Researcher: The target is the copper amine oxidase-like N-terminal domain-containing protein from unclassified Gloeobacterales, and the binder is a 63-residue minibinder. The chain shown may be one domain of the full protein.

Target: MAEPTAVASEPVILLDVTMTDGQPYVSLMDVANRLKAKLEVLAEERVVRLIYGDLQASIGENALLSVNQQLVLLSIPPYWSKDEMFVPLDAVQKIFYADIRWRIQTRQVVFLLPRRLGAER

Starting binder: SEELRELLEGLRKLAEWIERRIRYLKENREDYSREEYEERLERRQNQLRAIRKDMRRIERAMQ

Modelled complex:
């Protein structure tokens, strides 16, 4: 009797979605906690730098995201609330080159990271 | 440069979208508590200010 073959897993992070003014956001702190990424908070400037291995991103309330010194435009701007940054879903996509899957029943989003980022130390 | 023009156009469209969100918020003020309305309005105004600042930076760089 053979055990079912385990499916090879993609590196995955599951995040709660906050609906703010009708738009989906995730907590950047929540992202960092799940990935064990480092956040450097520049509170006076309302900017957060995220560091994850070789990835460095700078996130402010404007829609221009800097990822490894490349500028990309977000679909909606992040916002600052109570000493943390909330980012639109495409910010996580563009920082980590991730795919998105909605879990509507639990109001969560699943980000599928490239194996290179998720597997590397 | 063409990359800067594309960024500027994207920022312009986003600024217009935020302006529409602010207008919607003002037109539907009664749907929100005073505190919620003020928080949402401030958030959008901060975002719009930051986007317009970036637009000016890019326009100067394109000069």
């Amino acid at each position: 009797m053979a055990e079912p073959t385990a499916v090879a897993s993609e590196p995955v992070i599951l995040l709660d979605v906050t609906m703010t003014d009708g738009q989906p956001y995730v907590s950047l702190m929540d992202v960092a906690n799940r990935l064990k990424a480092k956040l450097e908070v520049l509170a006076e400037e309302r900017v957060v730098r995220l560091i994850y291995g070789d990835l460095q991103a700078s996130i402010g309330e404007n829609a221009l995201l800097s990822v490894n010194q490349q500028l990309v435009l977000l679909s909606i701007p992040p916002y600052w609330s109570k000493d943390e940054m909330f980012v639109p879903l495409d910010a996580v996509q563009k920082i980590f080159y991730a795919d998105i899957r909605w879990r509507i029943q639990t109001r969560q989003v699943v980000f599928l990271l490239p194996r290179r980022l998720g597997a590397e130390r | 440069s063409e990359e800067l023009r594309e960024l500027l156009e994207g920022l312009r469209k986003l600024a217009e979208w935020i302006e529409r969100r602010i207008r919607y918020l003002k037109e539907n003020r009664e749907d929100y508590s005073r505190e919620e309305y003020e928080e949402r309005l401030e958030r959008r105004q901060n975002q719009l200010r930051a986007i317009r600042k970036d637009m000016r930076r890019i326009e100067r760089a394109m000069q």

Which part of the target does the binder face?

Modeller: A patch of strands and loops. The strands supply the target's Thr20, Gln23, Tyr25, Leu64, Leu71, Leu73 and Tyr79; the loops supply its Asp21, Glu61, Asn62, Ala63 and the run from Leu74 to Pro78. So there is a greasy centre, a proline-rich loop and some acidic or polar spots. The binder covers it with two helices. All the structures and binding outcomes we discuss come from computation; none has been measured.

Researcher: Round one pairs L7Y on helix 1 with Q47R on helix 2. Hypothetically, would they make this binder worse at binding the target, or better?

Modeller: Worse, and by a wide margin in the prediction. In the parent sequence, the binder's Leu7 lightly touches the target's Leu64 and Leu73, while Gln47 packs against Pro77 and hydrogen-bonds to its backbone. The variant gets no trustworthy pose, so its new contacts can't be read. Tyrosine's extra bulk at 7 may be a problem, but the pair isn't separated. The parent sequence stays.

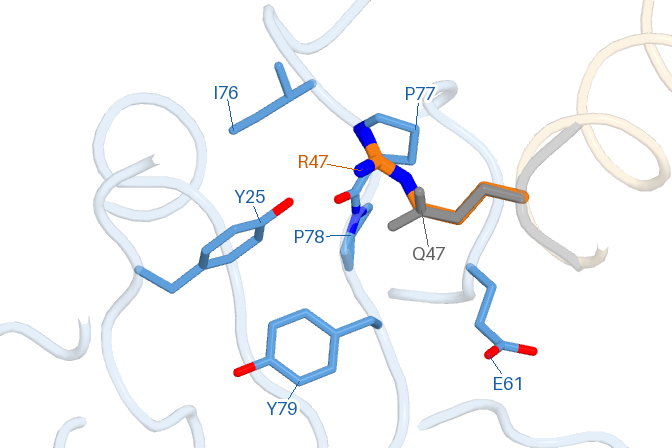
Close-up of Q47R laid onto the earlier design's pose, with the old side chain gray, the new one orange and target residues including Tyr25, Ile76 and Pro77 blue. The close-ups each come from a single predicted structure, whose polar contacts are dashed; the discussion ignores those that don't recur across predictions.

Researcher: Round two is a single mutation on helix 1, L14I. Which better describes the variant: a stronger binder than the parent sequence, or a weaker one?

Modeller: A stronger binder, the model predicts. Leu14 packs on the target's Ile76 and Pro77; Ile14 packs on Ala63, Leu73 and Pro77 instead. The binder's Ile51 also gains Asn62, while Arg43 loses Thr20. Both side chains are greasy and equal in size, so the change in shape is the likely cause. L14I is carried forward.

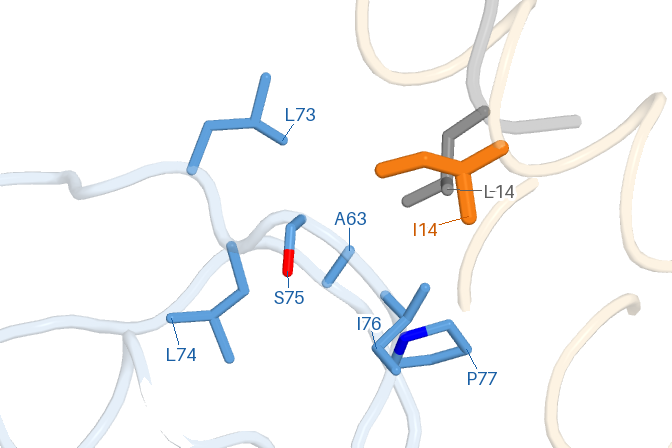
Close-up of L14I beside the target's Ala63, Leu73, Ile76 and Pro77.

Researcher: Round three tries Q47K alone on helix 2. I was wondering whether you might tell me if it makes this binder a weaker binder of the target.

Modeller: Yes, a much weaker one by prediction. Gln47 now packs on the target's Pro77 and hydrogen-bonds to the backbone of Pro78. With lysine, the model can't settle on a pose. The mutation swaps a neutral side chain for a positive one, but the contacts don't show why that costs so much. Gln47 stays.

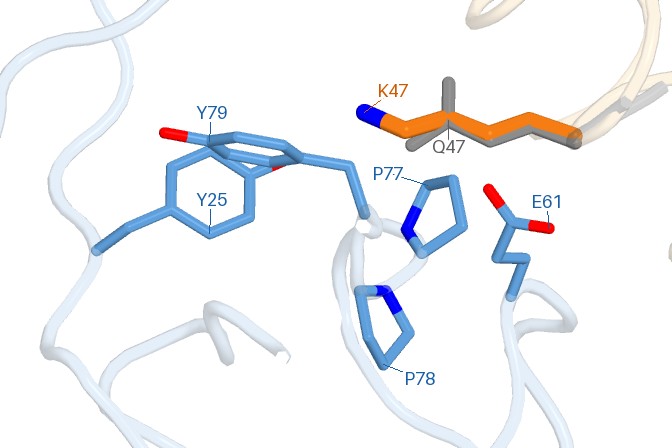
Close-up of Q47K laid onto the earlier design's pose, near the target's Tyr25, Glu61, Pro77 and Pro78.

Researcher: Round four combines N46V, Q47E and D54I, all on helix 2. Do they reduce binding to the target?

Modeller: Yes, the predicted loss is large. Before the change, the binder's Asn46 only grazes the target's Arg46 and Glu61, Gln47 holds the proline loop, and Asp54 hydrogen-bonds to Asn62 while packing on it and Leu64. No reliable pose survives. Isoleucine can't replace Asp54's hydrogen bond, which may contribute, but three mutations arrive together. None is kept.

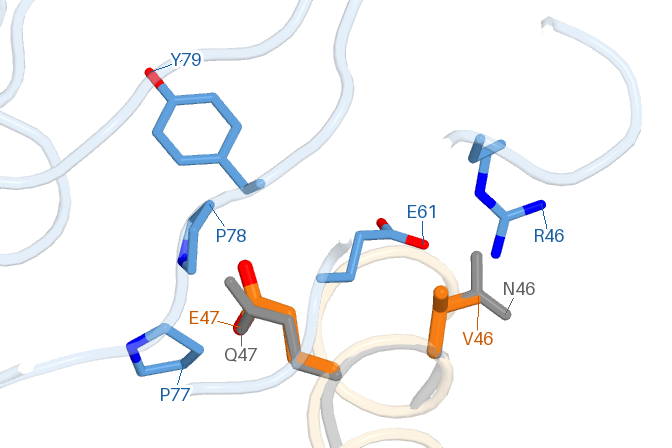
Close-up of Q47E and N46V laid onto the earlier design's pose, near the target's Arg46, Glu61, Pro77 and Pro78.

Researcher: Round five has R44D, Q47E and A50L, again on helix 2. Hypothetically, would this set make the binder worse at binding the target, or better?

Modeller: Much worse, according to the model. The binder's Arg44 forms a salt bridge with the target's Asp21, and Ala50 sits against Glu61 and Asn62. The variant's pose is too uncertain to interpret. R44D would put a negative charge where a positive one faced Asp21, so repulsion is a plausible part of the trouble. The shares of the other two are unknown, and the parent sequence is unchanged.

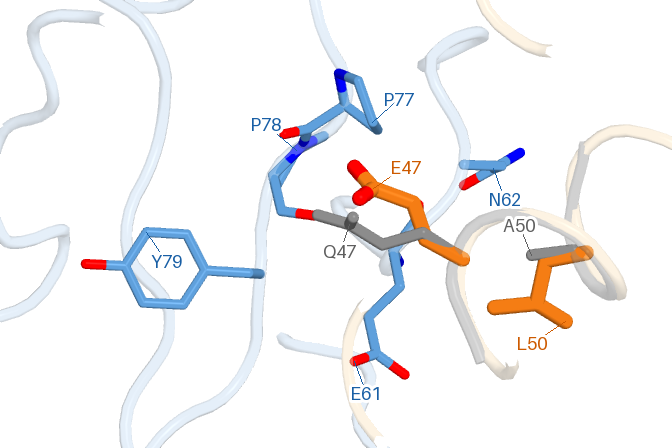
Close-up of Q47E and A50L laid onto the earlier design's pose, near the target's Glu61, Asn62 and Pro77.

Researcher: Round six brings E3H and R21K on helix 1, plus R43F on helix 2. Which better describes the variant: a stronger binder than the parent sequence, or a weaker one?

Modeller: A far stronger one, as predicted. Arg43 packs on the target's Tyr79; Phe43 covers both Thr20 and Tyr79. His3 just reaches Leu71, and Lys21 loses Arg21's faint touch on Asp21. Elsewhere, Arg44 and Asp54 gain hydrogen bonds to the backbones of Asp21 and Ala63, and Ala50's own backbone bonds to Asn62. Ile14 gives up Ala63 and Pro77, and Ile18 gives up Pro77. An aromatic ring plausibly suits Tyr79, though the round doesn't isolate R43F. All three mutations are carried forward.

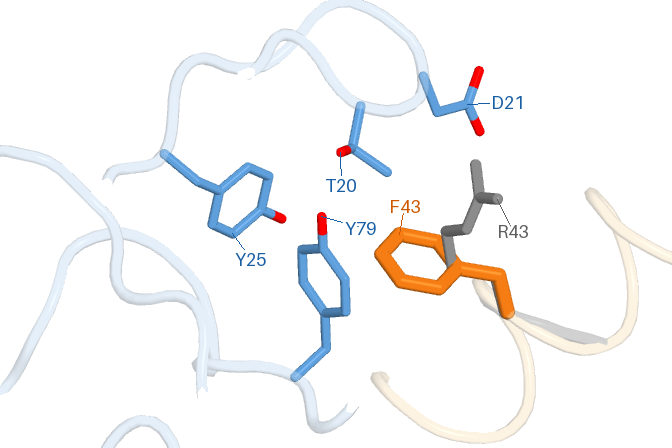
Close-up of R43F, with the old binder laid onto the new pose, beside the target's Thr20, Asp21 and Tyr79.

Researcher: Round seven takes I14N on helix 1 with Q47M and K53Y on helix 2. I was wondering whether you might tell me if these make this binder a weaker binder of the target.

Modeller: Not weaker, just about equivalent in the prediction. Ile14 packs on the target's Leu73 and Ser75; Asn14 hydrogen-bonds to the backbones of Leu74 and Ser75 instead. Met47 keeps Gln47's packing on Ile76 and Pro77, and residue 53 grazes Asn62 either way. Lys21 gains a salt bridge and a backbone hydrogen bond to Asp21, while Arg44 loses its backbone bond there. Polar contacts may be making up for lost greasy ones at 14. The parent sequence stays.

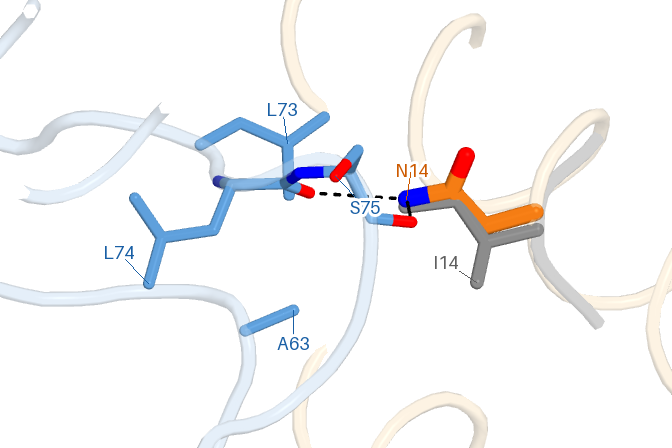
Close-up of I14N beside the target's Leu73, Leu74 and Ser75.

Researcher: Round eight joins N46H and Q47K, neighbours on helix 2. Do they reduce binding to the target?

Modeller: No, they are predicted to increase it. Asn46 has no steady contact, whereas His46 hydrogen-bonds to the target's Glu61. Lys47 keeps the packing on Ile76 and Pro77 and adds hydrogen bonds to Tyr25 and the backbone of Pro77. Around Asp21, Lys21 again gains its two contacts as Arg44 loses its backbone bond. The added polar contacts probably help. Yet Q47K alone fails in round three, so its value seems to depend on its surroundings. Both mutations are carried forward.

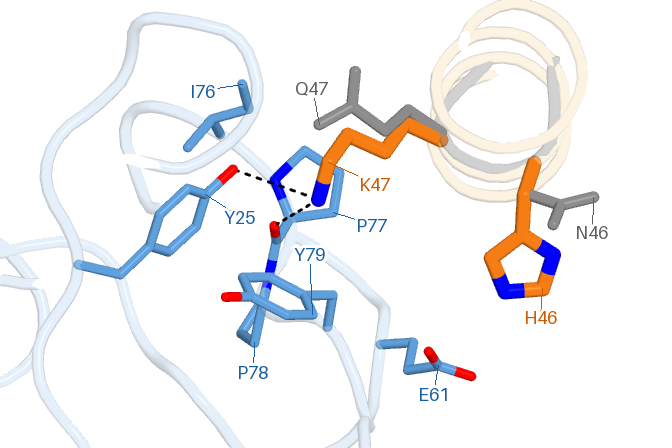
Close-up of Q47K and N46H beside the target's Tyr25, Glu61, Ile76 and Pro77.

Researcher: Round nine pairs I14H on helix 1 with I51L on helix 2. Hypothetically, would they make this binder worse at binding the target, or better?

Modeller: Worse, the model expects. Oddly, His14 keeps Ile14's packing on the target's Leu73 and Ser75 and adds a hydrogen bond to the backbone of Leu74. Leu51 still packs on Pro77, as Ile51 does. The contacts therefore don't explain the drop, and neither mutation can be singled out. The parent sequence keeps both isoleucines.

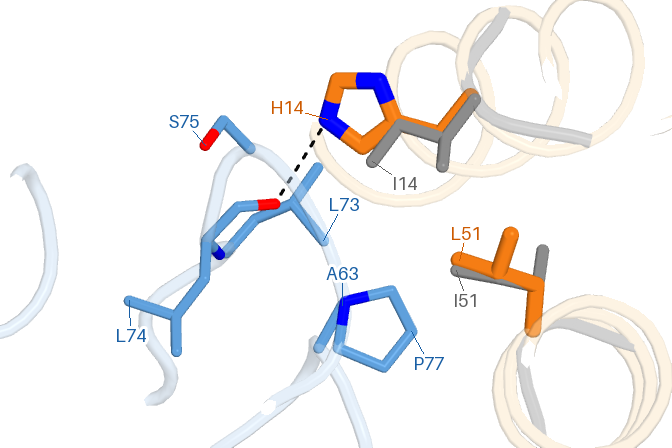
Close-up of I14H and I51L beside the target's Leu73, Leu74, Ser75 and Pro77.

Researcher: Round ten puts G10E on helix 1 and R57Y on helix 2. Which better describes the variant: a stronger binder than the parent sequence, or a weaker one?

Modeller: Neither; the two are predicted to bind about equally. Residue 10 grazes the target's Leu73 before and after. Arg57 brushes Leu64 and Leu71, while Tyr57 packs properly on Leu64. Meanwhile, Leu7 shifts from Leu64 to Leu73. That trade may be why the extra tyrosine contact brings no net gain. Neither mutation is adopted.

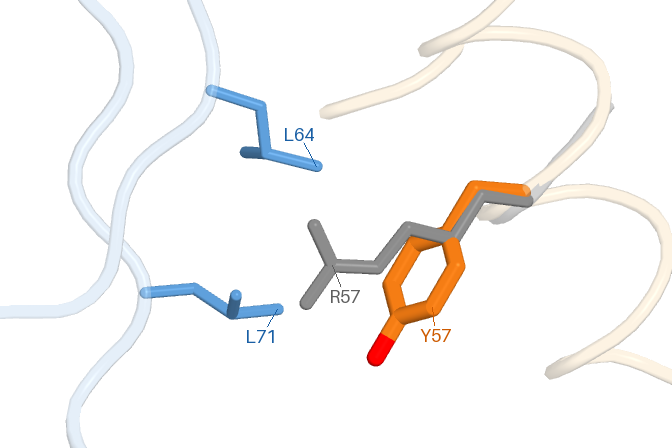
Close-up of R57Y beside the target's Leu64 and Leu71.

Researcher: Round eleven has L7Q and K21R on helix 1, with K47E on helix 2. I was wondering whether you might tell me if they make this binder a weaker binder of the target.

Modeller: Yes, much weaker by prediction. They replace Leu7, which packs on the target's Leu64 and Leu71; Lys21, which pairs with Asp21; and Lys47, which holds Tyr25, Ile76 and Pro77. The resulting pose can't be trusted. Polar glutamine is probably a poor match for those two leucines, but the blame can't be divided. The parent sequence stands.

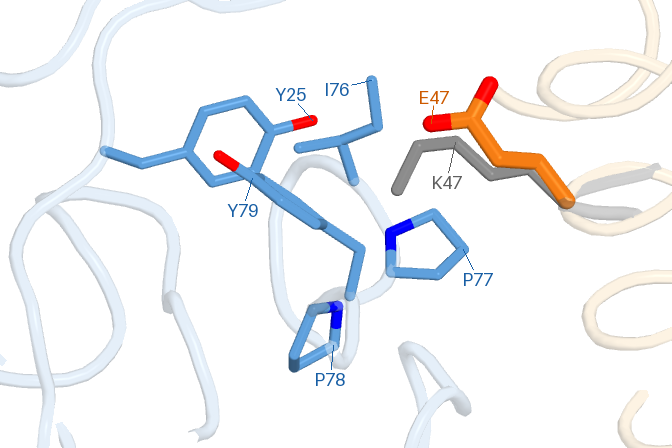
Close-up of K47E laid onto the earlier design's pose, near the target's Tyr25, Ile76 and Pro77.

Researcher: Round twelve is I14L alone, on helix 1. Does it reduce binding to the target?

Modeller: No, binding holds at about the same predicted level. Ile14 packs on the target's Leu73 and Ser75; Leu14 moves to Ser75 and Ile76. Ala50's backbone hydrogen bond to Asn62 disappears. Both residues are greasy and similar in size, which may be why the swap costs little here. Ile14 remains in the parent sequence.

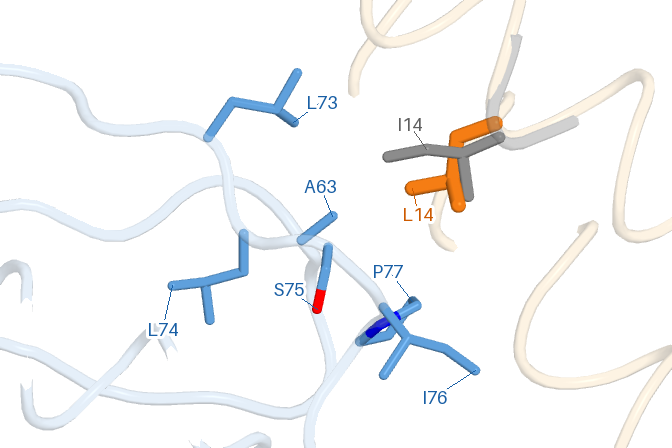
Close-up of I14L beside the target's Leu73, Ser75 and Ile76.

Researcher: Round thirteen sets L7K on helix 1 alongside R44L and R57L on helix 2. Hypothetically, would these make this binder worse at binding the target, or better?

Modeller: Worse, again by a large predicted margin. Leu7 packs on the target's Leu64 and Leu71, Arg44 packs on and salt-bridges Asp21, and Arg57 only brushes the same two leucines. No dependable pose emerges. Leucine at 44 can't pair with Asp21's charge, a likely handicap, though L7K may matter as much. Nothing carries over.

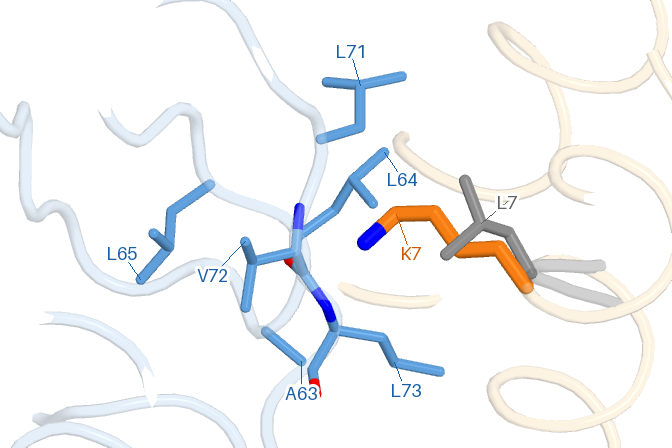
Close-up of L7K laid onto the earlier design's pose, near the target's Leu64, Leu71 and Leu73.

Researcher: Round fourteen is K47R alone, on helix 2. Which better describes the variant: a stronger binder than the parent sequence, or a weaker one?

Modeller: A weaker one, the model predicts. Arg47 keeps the hydrogen bonds to the target's Tyr25 and the backbone of Pro77, and still packs on Pro77, but loses Ile76. Arg44 stops packing on Asp21, and Ala50 loses both its contacts with Asn62. The charge is unchanged, so arginine's bulkier end may be what fits less well. Lys47 stays.

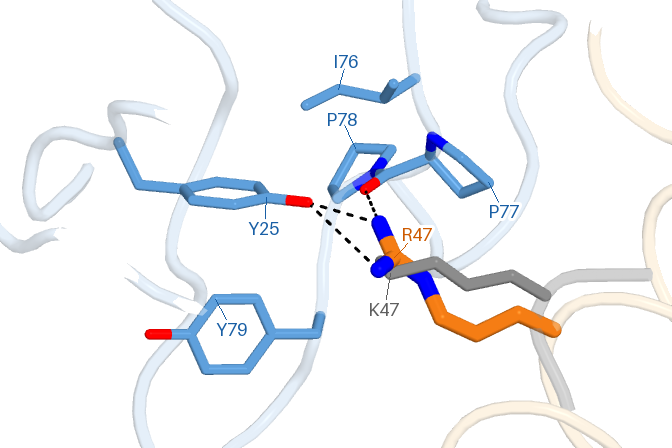
Close-up of K47R beside the target's Tyr25, Ile76 and Pro77.

Researcher: Round fifteen matches K47Q with A50I, both on helix 2. I was wondering whether you might tell me if they make this binder a weaker binder of the target.

Modeller: Yes, a weaker binder in the prediction. Gln47 merely skims the target's Pro77, without Lys47's other contacts. Ile50 packs on Glu61 and Asn62 but loses Ala50's backbone hydrogen bond. Lys21 lets go of Asp21 and Phe43 of Thr20, while Ile14 gains Pro77 and His46 packs on Glu61. Glutamine's shorter, uncharged side chain may explain the lost reach at 47, but the two effects aren't separated. The parent sequence stays.

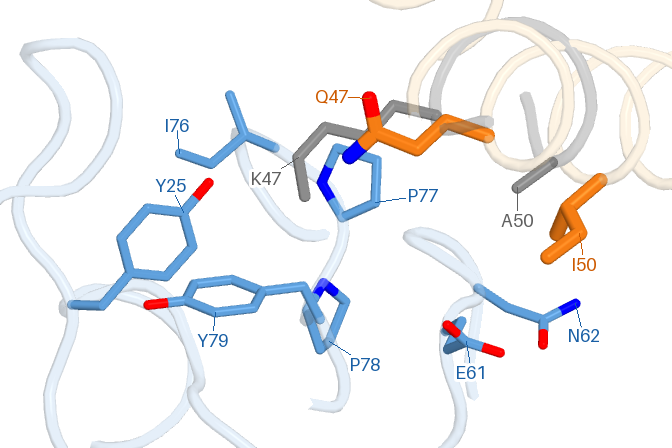
Close-up of K47Q and A50I beside the target's Tyr25, Glu61, Asn62 and Pro77.

Researcher: Round sixteen combines I14V on helix 1 with A50M on helix 2. Do they reduce binding to the target?

Modeller: No, predicted binding holds at about the same level. The smaller Val14 only skims the target's Leu74 and Ser75, where Ile14 packs on Leu73 and Ser75. Met50 packs on Glu61 but gives up Ala50's contacts with Asn62. Ile18 gains Ile76, which may offset part of the loss. The parent sequence is unchanged.

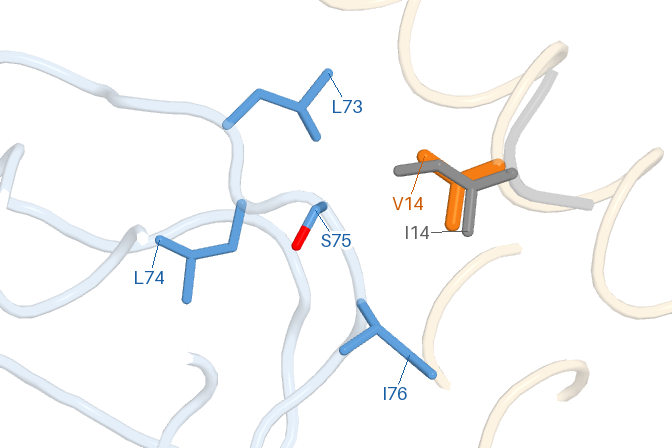
Close-up of I14V beside the target's Leu73, Leu74, Ser75 and Ile76.

Researcher: Which sequence is the overall best, then?

Modeller: The one from round eight, predicted to bind far better than the start. It carries E3H, L14I, R21K, R43F, N46H and Q47K.

Final binder: SEHLRELLEGLRKIAEWIERKIRYLKENREDYSREEYEERLEFRQHKLRAIRKDMRRIERAMQ

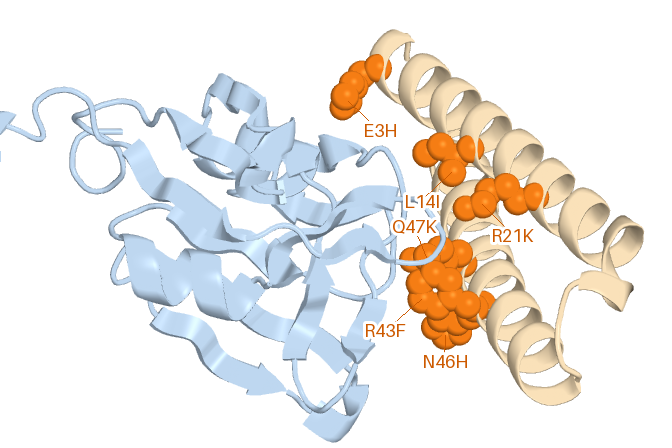
The whole final complex, with the target pale blue, the binder pale orange and the side chains that differ from the start shown as orange spheres.

Researcher: What does this target want from a binder?

Modeller: The predictions favor a greasy core on helix 1. Leu7 and Leu11 cover the target's Leu64, Leu71 and Leu73, and Trp17 covers Gln23 and Ile76. Tyrosine, glutamine and lysine at 7 all appear in failed sets, so leucine is the safer choice, though never tested alone. Position 14 is more forgiving: isoleucine beats leucine early on, but later the two are level.

Asp21 favors positive partners: Lys21, Arg40 and Arg44. Avoid an acidic or greasy residue at 44, with the caution that both were tried only in combinations. Near Thr20 and Tyr79, aromatic Phe43 looks favorable, though it arrived with two other mutations.

Position 47 depends most on context. Lysine fails in the early design but works in the later one beside His46, where it reaches Tyr25, Ile76 and Pro77. There arginine is weaker, and glutamine is weaker when paired with A50I. Glutamate fails in every set that includes it.

Around Asn62, the favored pair is small Ala50 and polar Asp54. Larger residues at 50 never improve the prediction, though methionine is tolerated alongside I14V. The broad lesson is to match grease with grease and charge with opposite charge, and to retest a mutation when its neighbours change.